# Design review: an antibody Fv against a lactococcin 972 family bacteriocin

The target is a lactococcin 972 family bacteriocin from Actinomycetes: MKTWITRTGAALAAGALPAVSAATQAQALTKSGTHTCDAGGGHVGLRAEQQLLGHTMHFNVGGKTHMVSQRYSYGFNSGLRMTQNWTASSESLLLSGTYGYCYYPY

The starting Fv, numbered sequentially along each chain (H: heavy, L: light, target residues unprefixed), is: VH: EVQLVESGGGLMRPGGSLKLSCAASGFTFSKSRMSWVRQTPEKRLEWVAYINPESLLIYYADTEKGRFTISRDNAKNTLYLQLSSLKIEDTAMYYCVRWPPYEYDSIYWGQGTSVTVSS VL: DIKMTQSPSSMYASLGERVTFTCKASQDVVQFLSWFQQRPGKSPKTLIYRASFLADGVPSRFSGSGSGQDYSLTISSLEYEDMGVYFCLQDFLLPYTFGGGTKLELK

All structures here are computed rather than measured, so every effect on binding is a prediction.

## Design 1: H:L56→R and L:Y96→V

H:L56 rests against Q51 and L95 and hydrogen-bonds to Q51 through its backbone, while L:Y96 only grazes R47. Owing to these substitutions, the modelled complex weakens sharply, and the starting design remains the incumbent. The variant cannot be placed reliably on the target, so no contacts explain the loss.

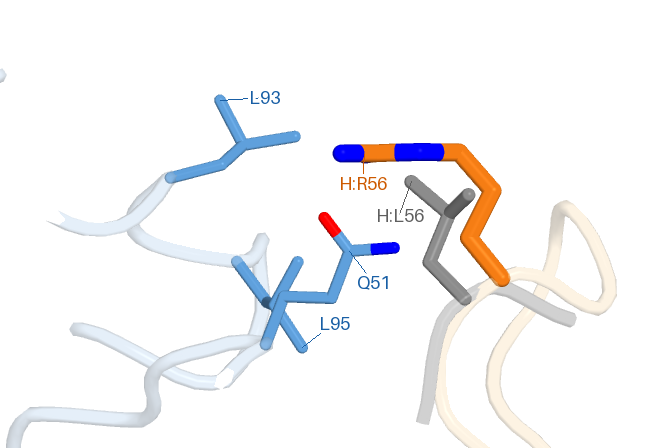
H:L56→R overlaid on the incumbent's pose near Q51, L93 and L95, with the old side chain gray, the new one orange and target residues blue. Only one of the repeated predictions is pictured each time, with dashes for its possible hydrogen bonds; the text counts only contacts that most of the models share.

## Design 2: H:E54→Q and L:Q31→R

H:E54 brushes S96, and L:Q31 lies against Y103 while hydrogen-bonding to the Y104 backbone. Predicted affinity following the pair turns out much lower than the incumbent's. No dependable pose emerges. L:Q31 has more contact to lose, making it the likelier cause, though neither substitution is tested alone.

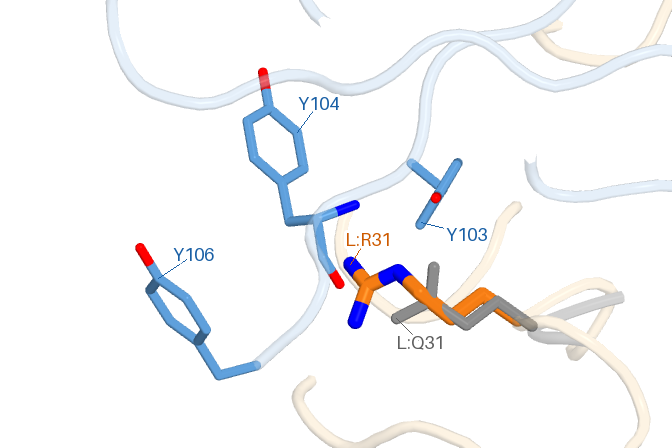
L:Q31→R overlaid on the incumbent's pose beside Y103, Y104 and Y106.

## Design 3: H:R33→Q and H:L57→W

H:R33 sits near the like-charged R47, and H:L57 in CDR-H2 nestles among E49, Y72 and L95. The predicted effect on binding: probable severe impairment. The binding geometry is uncertain, but tryptophan may be too bulky for the space leucine fills.

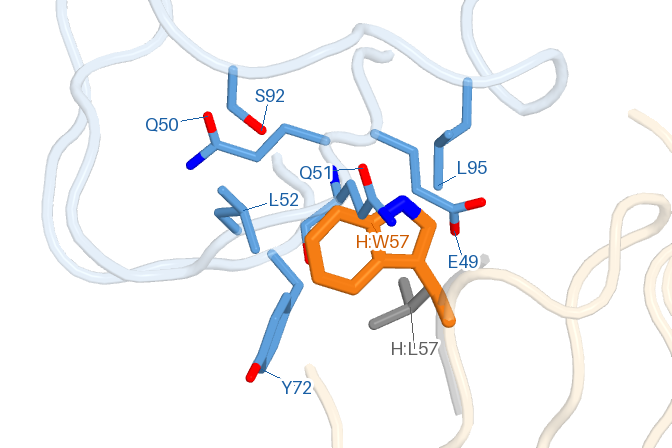
H:L57→W superimposed on the incumbent's pose among residues including E49, Q51, Y72 and L95.

## Design 4: H:L57→A

This substitution trims the leucine that touches E49, Y72 and L95 to a methyl side chain. The mutant is expected to bind far less avidly than the incumbent.

Alanine reaches only L95, and the Fv repositions. H:L56 loses its packing with Q51 and L95, and L:F32 leaves R47. A new hydrogen bond from H:Y59 to the Q50 backbone and L:V30 contacts with Y101 and Y103 do not compensate. Leucine probably seats CDR-H2 on this patch.

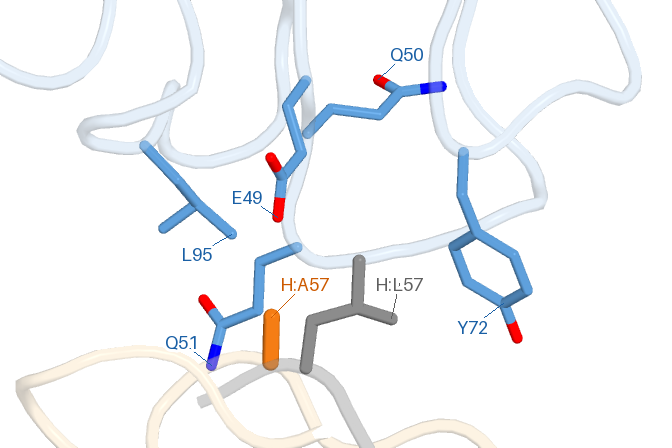
H:L57→A with E49, Q50, Q51, Y72 and L95.

## Design 5: H:L57→K and H:Y102→F

The same leucine, between E49, Y72 and L95, becomes charged, while H:Y102, at the edge of Y99, loses its hydroxyl. Per the model, binding moves steeply downward relative to the incumbent. There is no trustworthy pose to inspect, but lysine may replace leucine's branched, nonpolar shape poorly, even with the acidic E49 nearby.

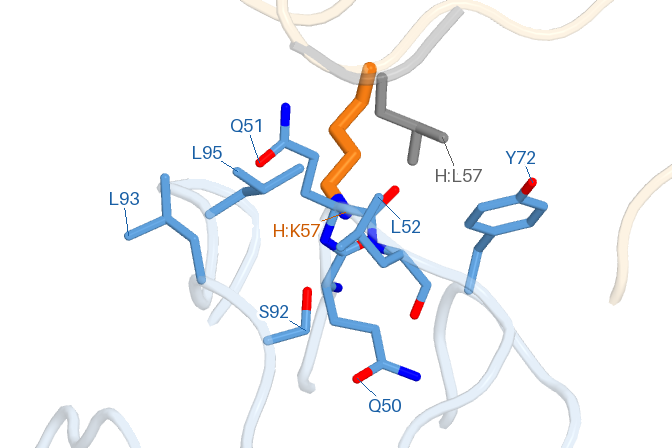
H:L57→K overlaid on the incumbent's pose near residues including Q50, Q51, Y72 and L95.

## Design 6: H:Y59→T and H:P101→T

H:Y59 leans on Y72, and H:P101 in CDR-H3 skims S96 and Y99. Owing to the two threonines, the predicted complex strengthens, and this design becomes the incumbent.

H:T59 still meets Y72, and H:T101 stays marginal to Y99. Elsewhere, H:R33 forms a salt bridge with E49 and the H:P100 backbone hydrogen-bonds to Y99, although H:E103 parts from Y101 and L:F32 from R47. Removing a proline may let the loop settle better, but the credit belongs to the pair.

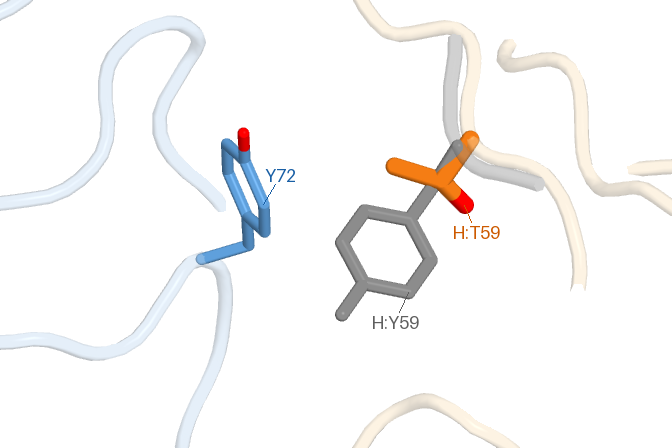
H:Y59→T beside Y72.

## Design 7: H:Y102→G and L:V30→L

In the new incumbent, H:Y102 lies against Y99, while L:V30 in CDR-L1 scarcely reaches G75 and N77. Computed affinity following these substitutions turns out higher, and both carry forward.

L:L30 now presses on G75 and N77, while H:G102 only skims Y99. As the Fv reorients, L:Y96 hydrogen-bonds to R47, L:L94 meets Y72, L:L93 moves from R71 to Y74, and L:F32 leaves G75. Leucine's extra reach plausibly suits the surface left open by a target glycine, though removing the heavy-chain ring may matter as much.

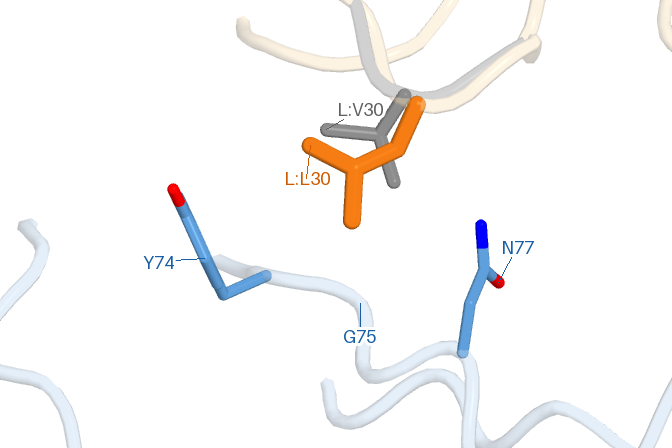
L:V30→L near Y74, G75 and N77, with the previous binder overlaid on the new pose.

## Design 8: L:F53→H

L:F53 in CDR-L2 covers C102, Y103 and Y104. Histidine against this target: a probable improvement in modelled binding, and the new incumbent.

L:H53 itself makes no lasting contact. The Fv settles differently, with H:E103 hydrogen-bonding to H35 and the C102 backbone and lying against Y101, while the H:E54 bond to S96 and the L:L94 contact with Y72 disappear. The benefit seems indirect: releasing the phenyl ring may let CDR-H3 engage more fully.

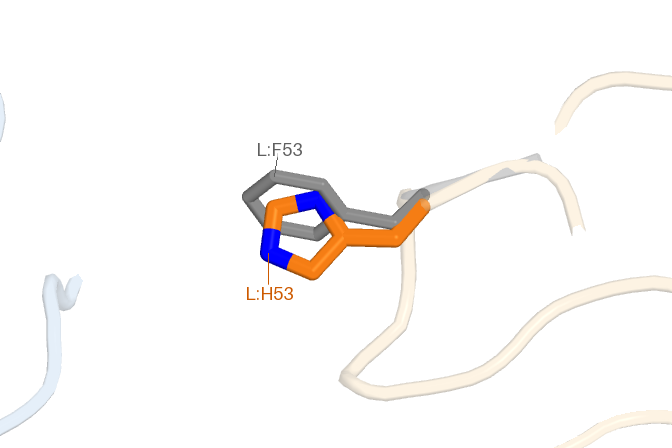
L:F53→H with the previous binder overlaid on the new pose and no target residue close enough to draw.

## Design 9: L:L93→I

L:L93 in CDR-L3 now touches both R71 and Y74. The isoleucine mutant is predicted to bind about as well as the incumbent, which stays. Both contacts survive, suggesting that either aliphatic shape serves. H:R33 also reaches G97, and L:F92 adds contact with G75 and a backbone hydrogen bond to S73, without evident benefit.

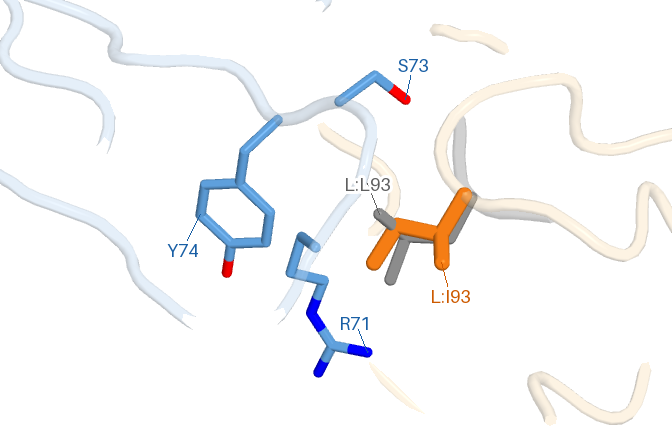
L:L93→I with R71, S73 and Y74.

## Design 10: L:D91→G

L:D91 in CDR-L3 makes only glancing contact with R47. Per the model, binding after this substitution falls far below the incumbent's. The variant has no reliable placement, and so slight a contact does not explain the loss. Aspartate may offset the positive charge around R47, or glycine may loosen the loop.

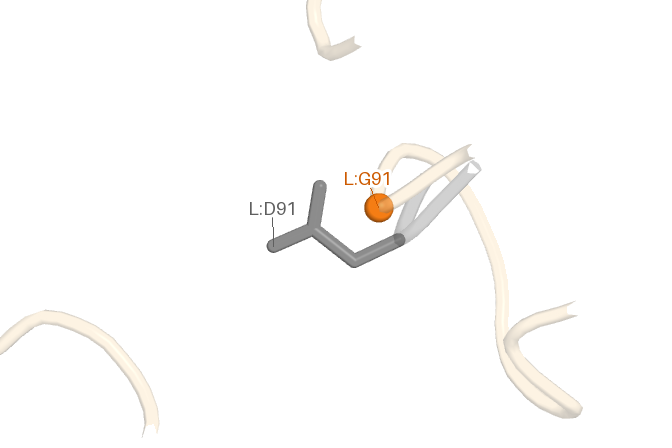
L:D91→G overlaid on the incumbent's pose, with no target residue near enough to draw.

## Design 11: H:P53→S and L:R50→T

H:P53 brushes S96, whereas L:R50 lies along Y101 and hydrogen-bonds to the C102 backbone. Owing to this pair, the complex is predicted to weaken against the incumbent.

H:S53 remains peripheral, but L:T50 hardly reaches Y101 and loses the hydrogen bond. New heavy-chain contacts with G97, S96 and H35 fall short of compensating. Losing arginine's length and hydrogen-bonding tip is the likelier cause.

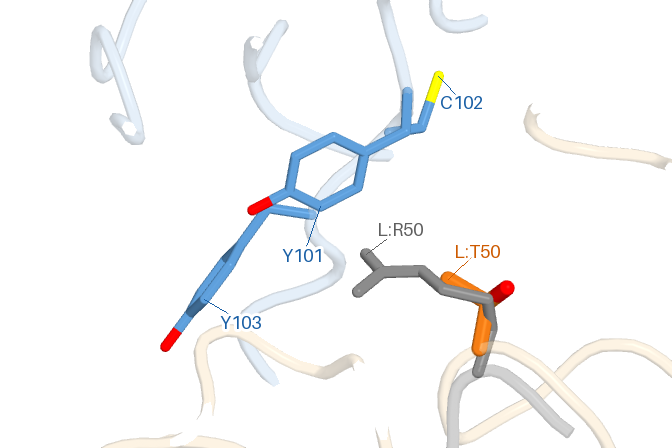
L:R50→T beside Y101, C102 and Y103.

## Design 12: L:F92→W

L:F92 rests on Y74. Modelled affinity following the enlargement turns out lower than the incumbent's. Tryptophan touches both Y74 and G75, but L:L30 loses G75 and L:L93 loses Y74. Although H:R33 gains G97 and the L:D91 backbone bonds to R47, the larger ring appears to displace useful neighbors.

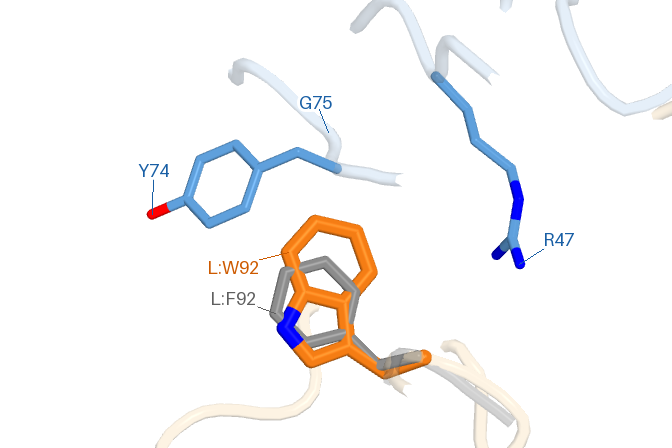
L:F92→W with R47, Y74 and G75.

## Design 13: L:Q31→K

L:Q31 contacts Y103 and Y104 and hydrogen-bonds to the Y104 backbone. The prediction for lysine here: probable impairment relative to the incumbent.

Lysine keeps Y103 and the hydrogen bond but trades Y104 packing for P105. Farther away, H:E103 loses its hold on H35, Y101 and C102, while other heavy-chain residues gain contacts with E49, S96 and Y99. The longer, charged side chain may disturb how the Fv sits along this stretch.

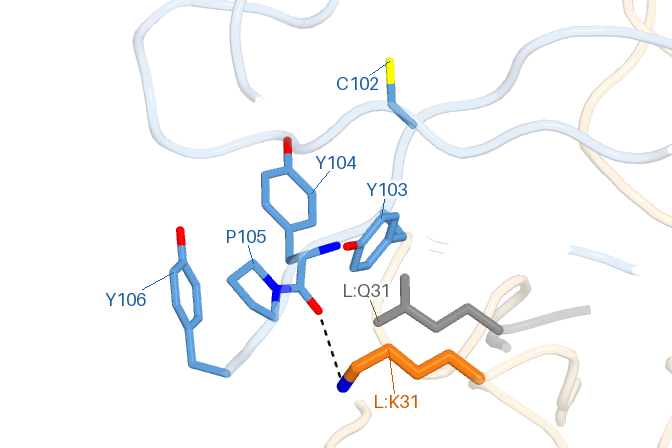
L:Q31→K beside C102, Y103, Y104, P105 and Y106.

## Design 14: H:R33→T and L:Q31→M

H:R33 pairs with E49 close to R47, and L:Q31 holds Y103 and Y104. This mutant is expected to bind less avidly than the incumbent.

H:T33 has no consistent partner. Methionine spans Y103, Y104 and P105 but cannot donate glutamine's hydrogen bond. L:F32 loses Y99, while L:H53 reaches Y104 and the CDR-L3 backbone bonds to R47. Losing either the salt bridge or the glutamine bond could account for the decline.

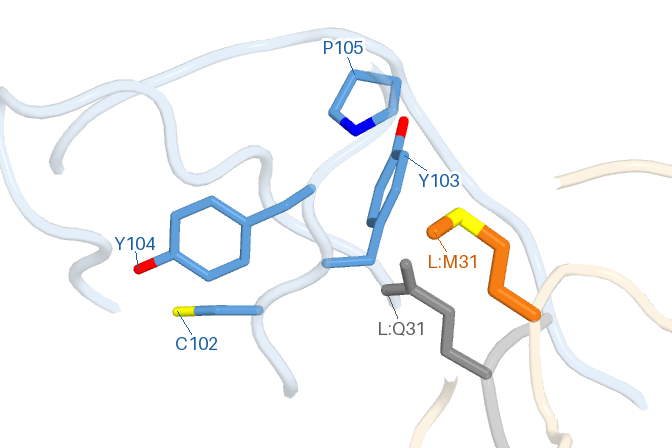
L:Q31→M with C102, Y103, Y104 and P105.

## Design 15: H:G102→W and L:Y96→E

H:G102 lies at the fringe of Y99, and L:Y96 hydrogen-bonds to R47. Per the model, binding moves downward from the incumbent.

Tryptophan still only grazes Y99, and glutamate finds no stable partner despite a charge complementary to R47. It may simply be too short. New L:F92 backbone bonds to R47 and S73 do not rescue the pair, whose separate effects remain unknown.

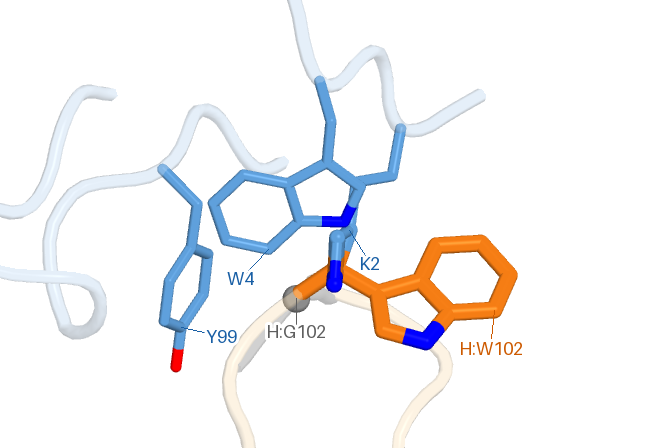
H:G102→W near K2, W4 and Y99, with the incumbent overlaid on the new pose.

## Design 16: H:R33→Y and H:N52→R

H:R33 supplies the salt bridge to E49, and H:N52 sits against L95. Owing to these substitutions, the computed complex becomes much weaker than the incumbent's.

H:Y33 hydrogen-bonds to E49 and the G97 backbone, and H:R52 forms a salt bridge with E49 while retaining L95. However, H:Y50 loses its bond to E49, and H:L57 loses E49 and L95. The newcomers probably crowd out contacts worth more than those they add.

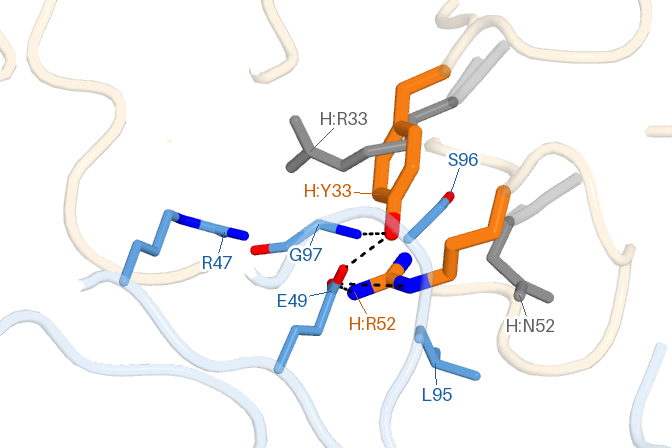
H:R33→Y and H:N52→R among R47, E49, L95, S96 and G97.

## Design 17: H:R33→N and H:L56→N

H:R33 lies near both E49 and R47, while H:L56 touches Q51 and L95. Predicted affinity following the two asparagines turns out essentially unchanged, so the incumbent stays.

H:N33 merely brushes S96. H:N56 loses L95 but keeps its packing and backbone bond with Q51. R47 exchanges its L:Y96 hydrogen bond for bonds to the L:D91 and L:F92 backbones. Relief of repulsion from R47 may balance the lost salt bridge.

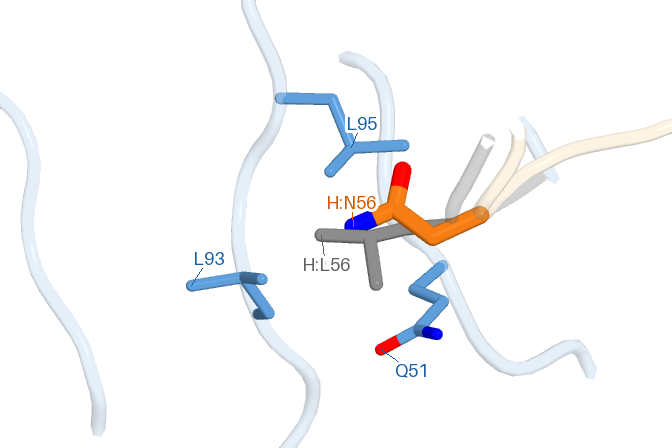
H:L56→N beside Q51, L93 and L95.

## Design 18: H:N52→R and H:P53→V

H:N52 contacts L95, and its neighbor H:P53 just reaches S96. The modelled effect on binding: probable heavy impairment against the incumbent. No credible pose is available. Design 16 shares H:N52→R and also fares badly, which casts suspicion on arginine here without isolating it.

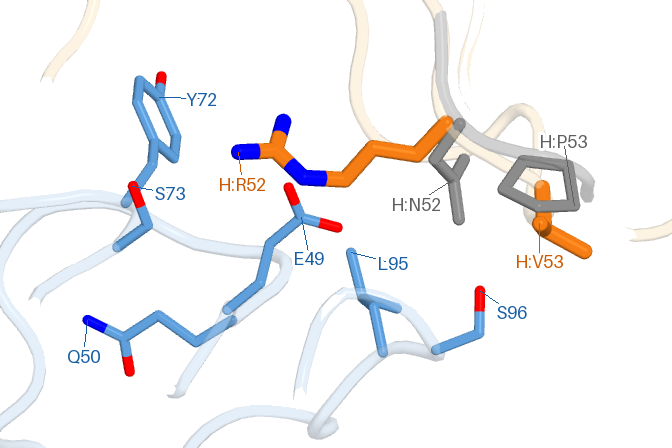
H:N52→R and H:P53→V overlaid on the incumbent's pose near E49, Q50, Y72, S73, L95 and S96.

## The final design and what the target wants

Design 8 is the best overall and is predicted to bind far better than the starting Fv. It carries H:Y59→T, H:P101→T, H:Y102→G, L:V30→L and L:F53→H.

Its sequence is: VH: EVQLVESGGGLMRPGGSLKLSCAASGFTFSKSRMSWVRQTPEKRLEWVAYINPESLLITYADTEKGRFTISRDNAKNTLYLQLSSLKIEDTAMYYCVRWPTGEYDSIYWGQGTSVTVSS VL: DIKMTQSPSSMYASLGERVTFTCKASQDVLQFLSWFQQRPGKSPKTLIYRASHLADGVPSRFSGSGSGQDYSLTISSLEYEDMGVYFCLQDFLLPYTFGGGTKLELK

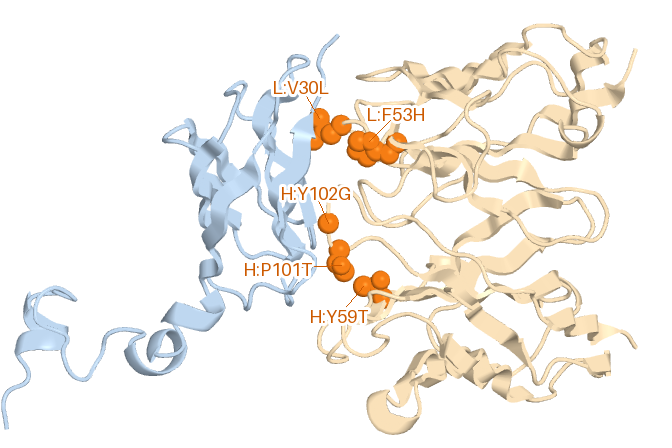
The whole final complex, with the target pale blue, the binder pale orange and side chains that differ from the start as orange spheres.

On the heavy chain, the predictions favor a mid-sized aliphatic side chain, leucine, at H:57 against E49, Y72 and L95. Beside it, they favor the compact H:N52, with room for H:Y50 to bond to E49. H:R33 and H:L56 look more negotiable, since they tolerate a joint change to asparagine. In CDR-H3, the best design has threonine and glycine ahead of H:E103, whose acidic side chain engages H35, Y101 and C102, although that position is never varied.

On the light chain, the predictions favor glutamine at L:31 and arginine at L:50, each combining packing against target tyrosines with a hydrogen bond to the target backbone. They also favor leucine at L:30, histidine over phenylalanine at L:53, aspartate at L:91, phenylalanine at L:92, and leucine or isoleucine at L:93. The aromatic L:F32 and L:Y96 complete the surface facing R47.

The substitutions to avoid on their own evidence are H:L57→A, L:D91→G, L:F92→W and L:Q31→K. Paired substitutions also argue, less directly, against bulk or positive charge at H:57, arginine at H:52 and a short side chain at L:50. Throughout, the predictions favor side chains that leave their neighbors well seated over those that add contacts at their neighbors' expense.